Mutating a nanobody against a YcgL domain-containing protein

Our target is a YcgL domain-containing protein from Desulfovibrionaceae: MIFAIHQSKGNPKVYLFTRERDDLSMVPEGILEQLGKIQFLRNSRDPAHETDIISLRHKEIVARIAADGYCVMKL

Our starting binder is this nanobody, numbered sequentially along its chain: QVQLVESGGGLVQPGGSLRLSCAASGFTFSNYLASWVRQAPGEGFEWVSSIWTDGDTNDGDSAKGRFTTSRDDAKNTLYLQMSNLQPEDTGVYYCATYALDIESGKADSWGQGTQVTVSS

This is the structural model for those sequences.
């Protein structure tokens, strides 16, 4: 699964992952308020060939997007 | 040339402790997010912990309550203090560094790893 990666500008250690770039439709309003301004960074890569910090957590991220429609985590 | 060299691994009994070190050279370590990552035999990589340039840490489920990550930027060194080790902690432990702008998404460097074996 390829997912879209966003960063909270007010809390740059916190990231938002969604199915589509800038798709906030599944993100609860309280979470959006906590994130503040967000910036799309890139789409995810195939984890089989990548060792970046997001790819190392790919399975966890995909499971949470499948369950909730989004994933927020601190990196 | 950029290098990360892990050390401090070894054989330890269950319940034991180890302190891993990762010596960085050839770049400005203090500008990088650093992580510990491990790989058990026959498994994929598992993220253990990360530490930001300001010392703020984030721990994976396997590390919470048992491992402490720290950095000494004056010595260009990353540390992992492990306690209450169990057989499931057995594996090769790597350090990795990442540019603060993770838009690139790639680890800028990986070490060669140090073996940790927890066995009776």
């Amino acid at each position: 699964m390829i997912f879209a990666i966003h960063q909270s500008k007010g809390n740059p250690k916190v990231y938002l992952f969604t199915r589509e770039r800038d798709d906030l439709s599944m993100v609860p309003e309280g979470i959006l308020e906590q994130l503040g301004k967000i910036q799309f960074l890139r789409n995810s890569r195939d984890p089989a060939h990548e060792t970046d910090i997001i790819s190392l957590r790919h399975k966890e991220i995909v499971a949470r997007i499948a369950a909730d429609g989004y994933c927020v985590m601190k990196l | 040339q950029v290098q990360l060299v892990e050390s401090g691994g070894g054989l330890v009994q269950p319940g034991g402790s180890l302190r891993l070190s990762c010596a960085a050279s050839g770049f400005t370590f203090s500008n990088y997010l650093a992580s510990w990552v491990r790989q058990a035999p026959g498994e994929g990589f598992e993220w253990v912990s990360s530490i930001w340039t300001d010392g703020d840490t984030n721990d994976g489920d396997s590390a919470k309550g048992r491992f402490t990550t720290s950095r000494d930027d004056a010595k260009n060194t990353l540390y992992l203090q492990m306690s209450n080790l169990q057989p499931e902690d057995t594996g090769v432990y790597y350090c990795a560094t990442y540019a603060l702008d993770i838009e690139s998404g790639k680890a800028d460097s990986w070490g060669q790893g140090t073996q940790v074996t927890v066995s009776s």

Every structure and outcome here is a computed prediction, not an experimental result.

We set the first mutant, D54M+N58S, against the starting design, our reference, and its predicted binding is far inferior. In the binder's CDR2, D54 forms a salt bridge with target K13, and N58 hydrogen-bonds to the backbone of target K74. The mutant loses that charge and shortens that side chain. It has no reliable pose, and we cannot separate the two effects.

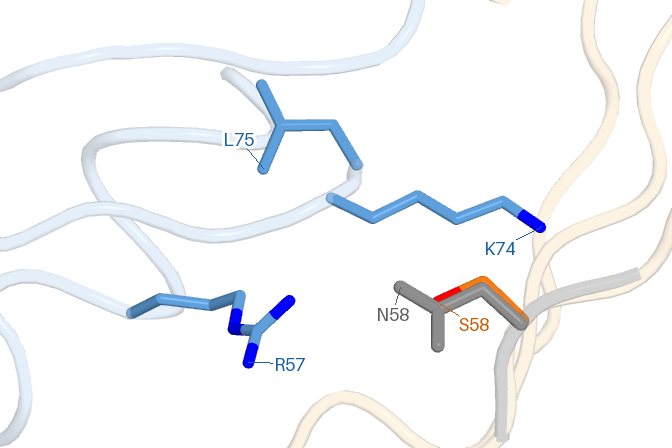
N58S on the earlier pose near target R57, K74 and L75, with the old side chain gray, the new one orange and target residues blue. Here and below, any dashes link polar atoms that lie close in one sampled model; only those that persist from model to model count as bonds in the text.

Engineered into the reference, S104P roughly preserves predicted binding. This CDR3 serine only grazes target R45, and proline makes no steady contact, so there seems little to lose. Binder W110 picks up target L56, but we keep the serine.

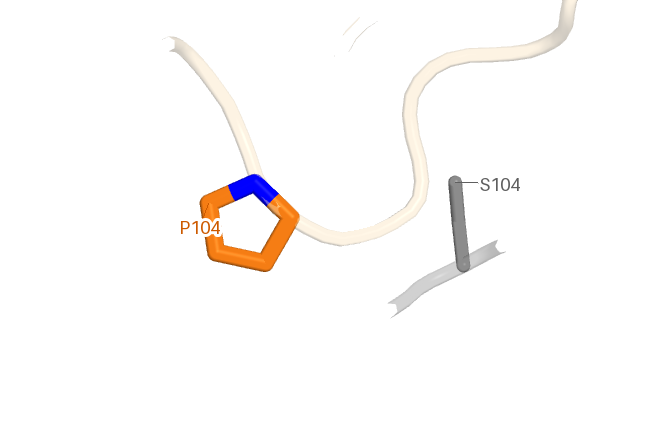
S104P, with the old binder laid onto the new pose and no target residue close enough to draw.

For N58T+E103I, predicted affinity goes up. Position 58 shifts its hydrogen bond from the backbone of target K74 to that of L75. In CDR3, E103 hardly reaches the target, whereas I103 rests against target Y15, L41 and I54 and adds a backbone hydrogen bond with R42. Covering that hydrophobic patch is a plausible explanation, though neither mutation is tested alone. This becomes our reference.

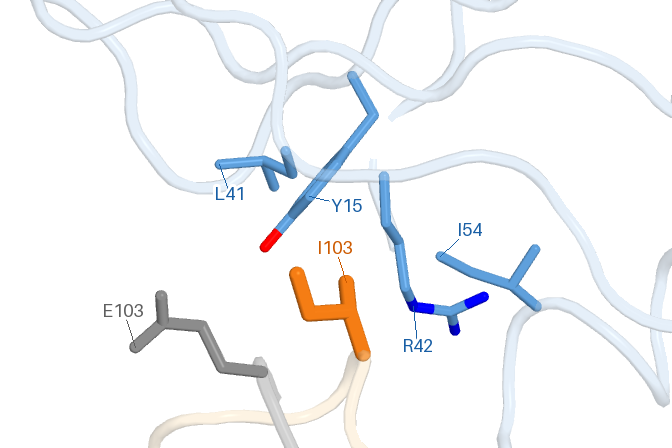
E103I among target Y15, L41, R42 and I54.

D56N+T58Q leaves the binder's modelled hold on the target far looser. Binder D56 pairs with target K13 and K74, and neutral asparagine cannot make those salt bridges. Glutamine may also be too long to keep threonine's bond to the target L75 backbone. Without a trustworthy pose, both explanations remain inferences.

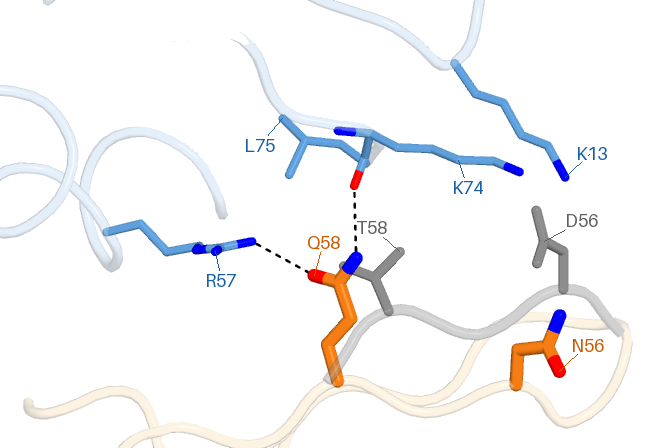
D56N+T58Q near target K13, R57, K74 and L75.

So, S50Q+S104T+G105L versus the reference: the mutant is predicted to bind more weakly. Yet all three positions go from marginal to definite contact: Q50 with target I53 and L75, T104 with target R42, and L105 with target I53 and I54. Meanwhile, binder T58 loses its hydrogen bond, and I103 leaves target Y15 and L41. The new contacts seem to displace more valuable ones.

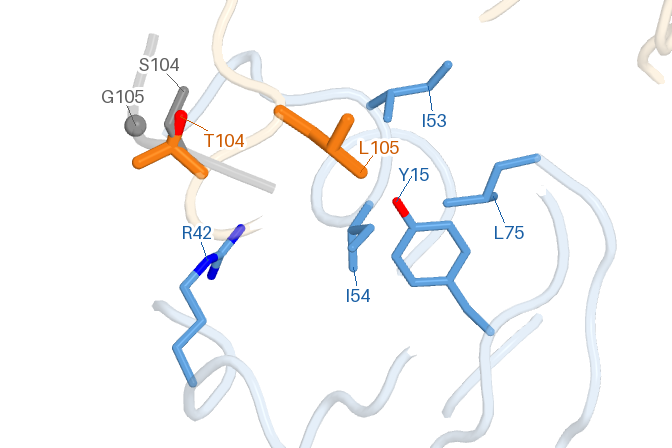
S104T+G105L with target Y15, R42, I53, I54 and L75.

It is D54Q+Y98F that we consider next, and computed binding worsens sharply, leaving no dependable pose. Glutamine removes the charge facing target K13, while phenylalanine removes the hydroxyl from a CDR3 tyrosine lying against target D52 and I53. Either could matter.

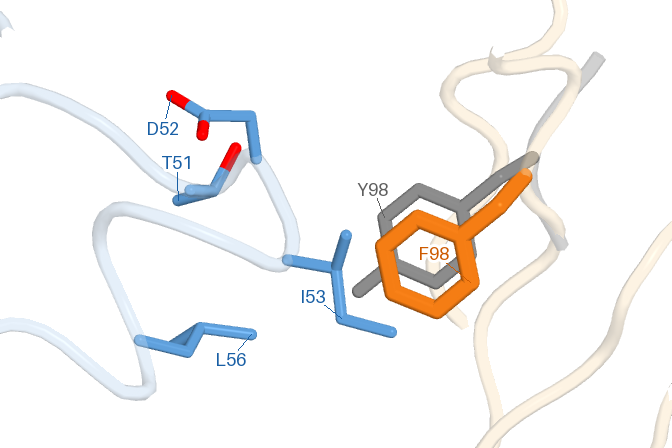
Y98F on the earlier pose, beside target T51, D52, I53 and L56.

Set against the reference, S50V+T57Y+S104Q is far inferior in predicted binding. The two serines only brush the target, and T57 has a backbone hydrogen bond with target K74. Tyrosine could in principle keep such a bond, so the contacts don't explain why this mutant finds no convincing pose.

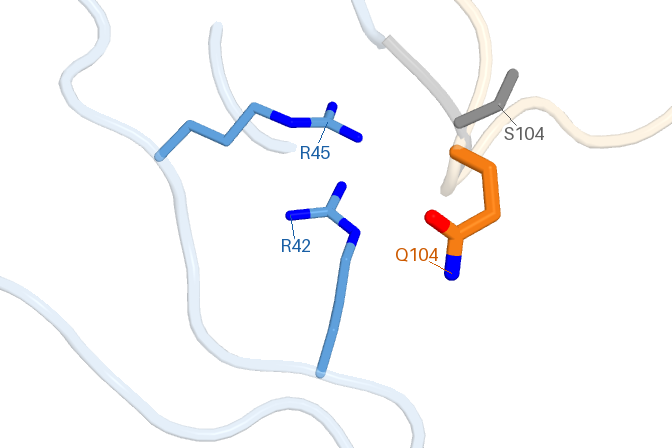
S104Q near target R42 and R45.

Built into the reference on its own, Y98S greatly loosens predicted binding, and the binder can no longer be placed with confidence. Serine keeps a hydroxyl but gives up the ring, which suggests that tyrosine's bulk against target D52 and I53 matters.

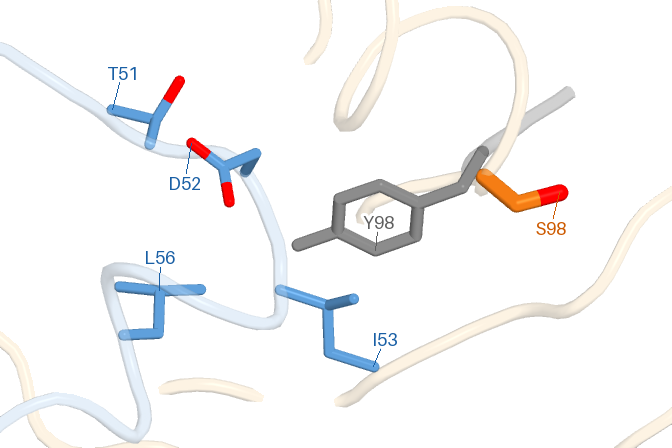
Y98S on the earlier pose, beside target T51, D52, I53 and L56.

With Y98D, expected affinity goes steeply down, again without a reliable pose. Aspartate might repel target D52, but since neutral serine also fares badly, the missing ring is the simpler explanation for both.

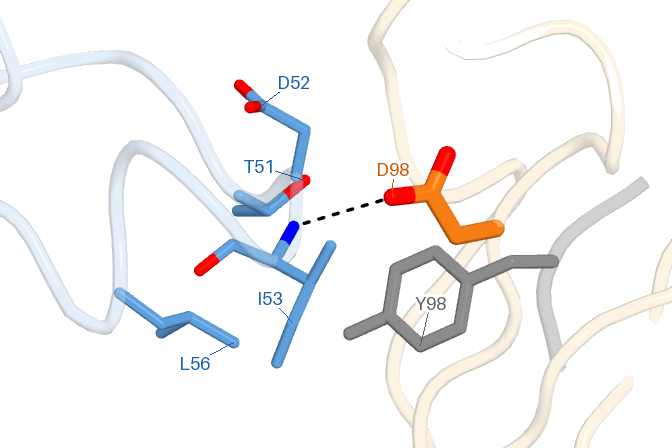
Y98D beside target T51, D52, I53 and L56.

K106S leaves the modelled hold about as it was. Lysine and serine both merely skim target T51 and D52, so the positive charge apparently contributes little. Binder Y98 gains a hydrogen bond to the target T51 backbone without evident benefit, and the reference stands.

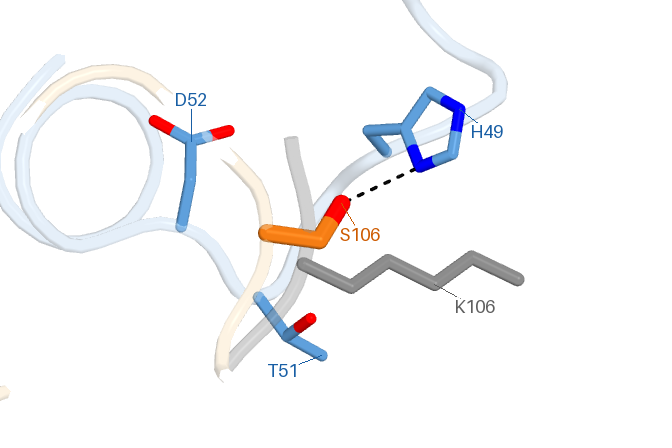
K106S near target H49, T51 and D52.

So, S35F+T57G versus the reference: the mutant is predicted to bind far more weakly, with no settled pose. S35, in CDR1, scarcely meets target I53, and there may be no room for a ring. Glycine could also loosen the stretch of CDR2 that bonds to target K74. We can't tell which is responsible.

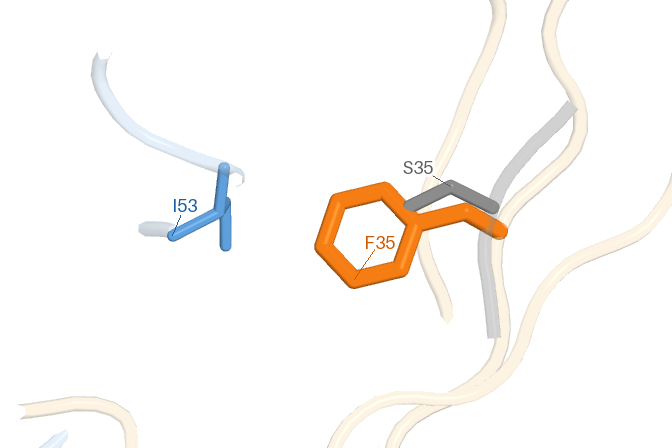
S35F near target I53.

Now it is the turn of W52F, and computed binding worsens greatly. Binder W52 lies against target K13 and L75 and hydrogen-bonds to the L75 backbone. Phenylalanine is smaller and has no ring NH to donate. There is no credible pose to inspect, but being aromatic is apparently not enough.

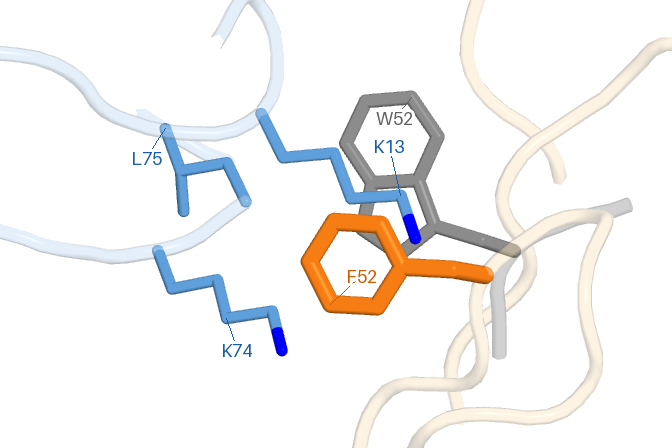
W52F beside target K13, K74 and L75.

We compare D54P with the reference and find its predicted binding inferior. The salt bridge to target K13 disappears, binder T58 loses its bond to target L75, and Y98 trades contact with target I53 for a bond to the T51 backbone. Proline may be reshaping the loop as well as removing a charge. Still, a pose survives, so losing this salt bridge probably doesn't fully explain the larger drops in the double mutants containing D54M and D54Q.

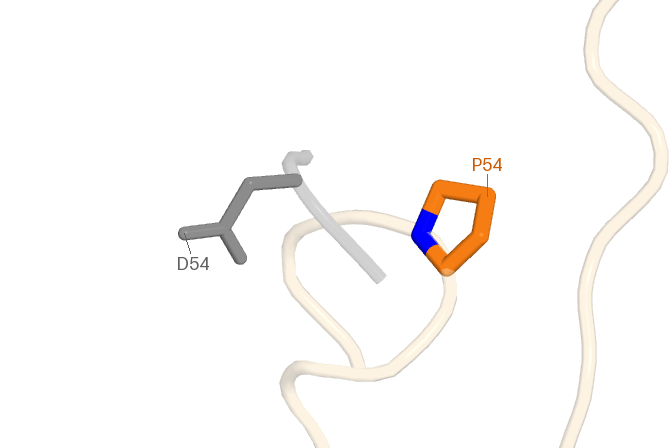
D54P, with the old binder laid onto the new pose and no target residue close enough to draw.

Engineered into the reference, L33F tightens predicted binding. This CDR1 leucine only just reaches target I53, whereas phenylalanine sits against both I53 and L75. The larger ring likely fills space between these hydrophobic side chains. Target I53 also gains contact with binder W47 and loses it with Y98. Here a single mutation earns the credit, and we carry it forward.

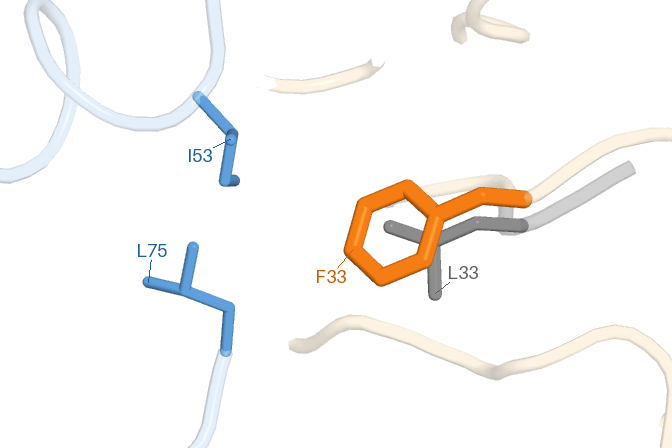
L33F beside target I53 and L75.

For S104E, predicted affinity stays about flat. Glutamate turns glancing contacts with target R42 and R45 into salt bridges and adds a backbone hydrogen bond with R45. Perhaps pairing these charges only repays the cost of taking them out of water. We keep the serine.

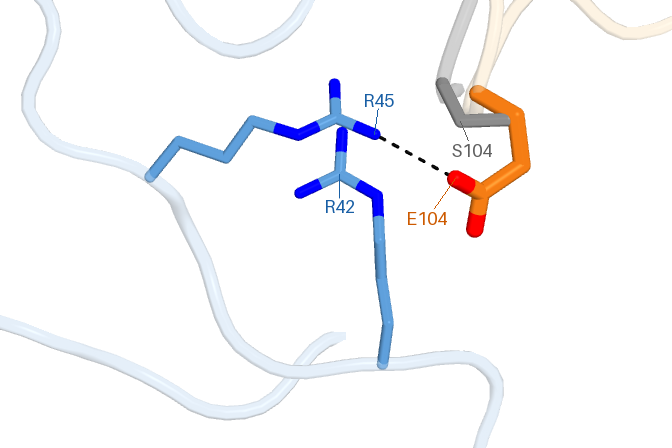
S104E beside target R42 and R45.

F33Y+G105R+A107S leaves the modelled hold tighter than in the reference. Y33 keeps the contacts with target I53 and L75, while positions 105 and 107 still only graze target D52 and T51, respectively. Binder I102 newly meets target L75, which may help, but the contacts don't single out any mutation. We keep all three.

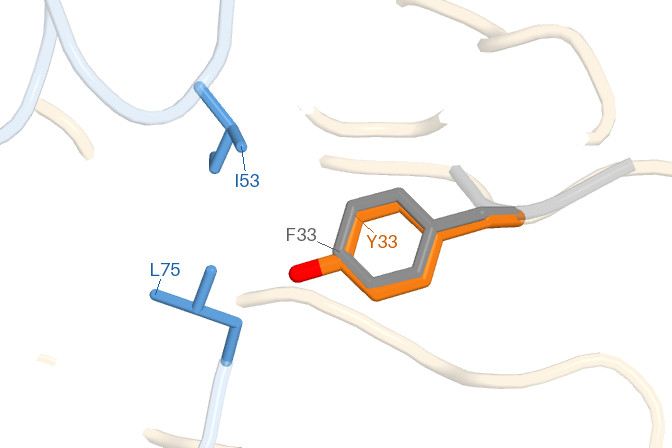
F33Y beside target I53 and L75.

The best design overall is therefore L33Y+N58T+E103I+G105R+A107S. It is predicted to bind far better than the start, with moderate confidence in its interface. Here is its sequence: QVQLVESGGGLVQPGGSLRLSCAASGFTFSNYYASWVRQAPGEGFEWVSSIWTDGDTTDGDSAKGRFTTSRDDAKNTLYLQMSNLQPEDTGVYYCATYALDIISRKSDSWGQGTQVTVSS

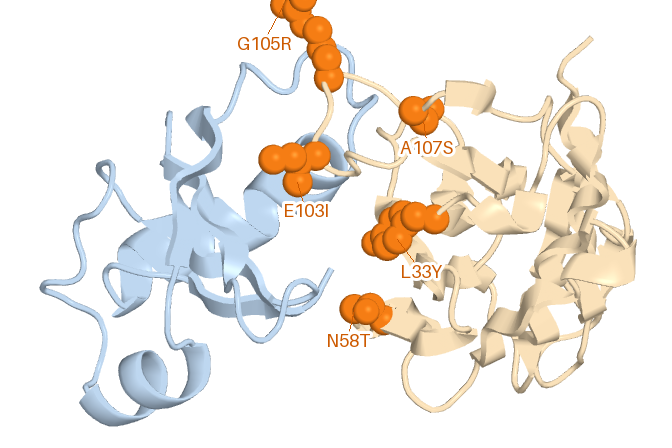
The whole final complex, with the target pale blue, the binder pale orange and side chains that differ from the start as orange spheres.

What, then, does this target want? The predictions favor covering its hydrophobic surfaces, with an aromatic ring at binder position 33 against target I53 and L75, and probably isoleucine at 103 against target I5, Y15, L41 and I54. Around these, binder I102 meets target L75, and framework V37 and W47 meet target L56 and R57. In CDR2, the predictions favor tryptophan at 52, aspartates at 54 and 56 facing the target's lysines, and threonines at 57 and 58, hydrogen-bonded to target K74 and L75, though support for 56 through 58 comes only from combined mutations. They also favor keeping tyrosine at 98, against target D52.

They argue against shrinking binder W52 or Y98, removing the CDR2 charges, or adding bulk that displaces established contacts. And they offer little reward for the single mutations tried at binder positions 104 and 106, even when new salt bridges appear.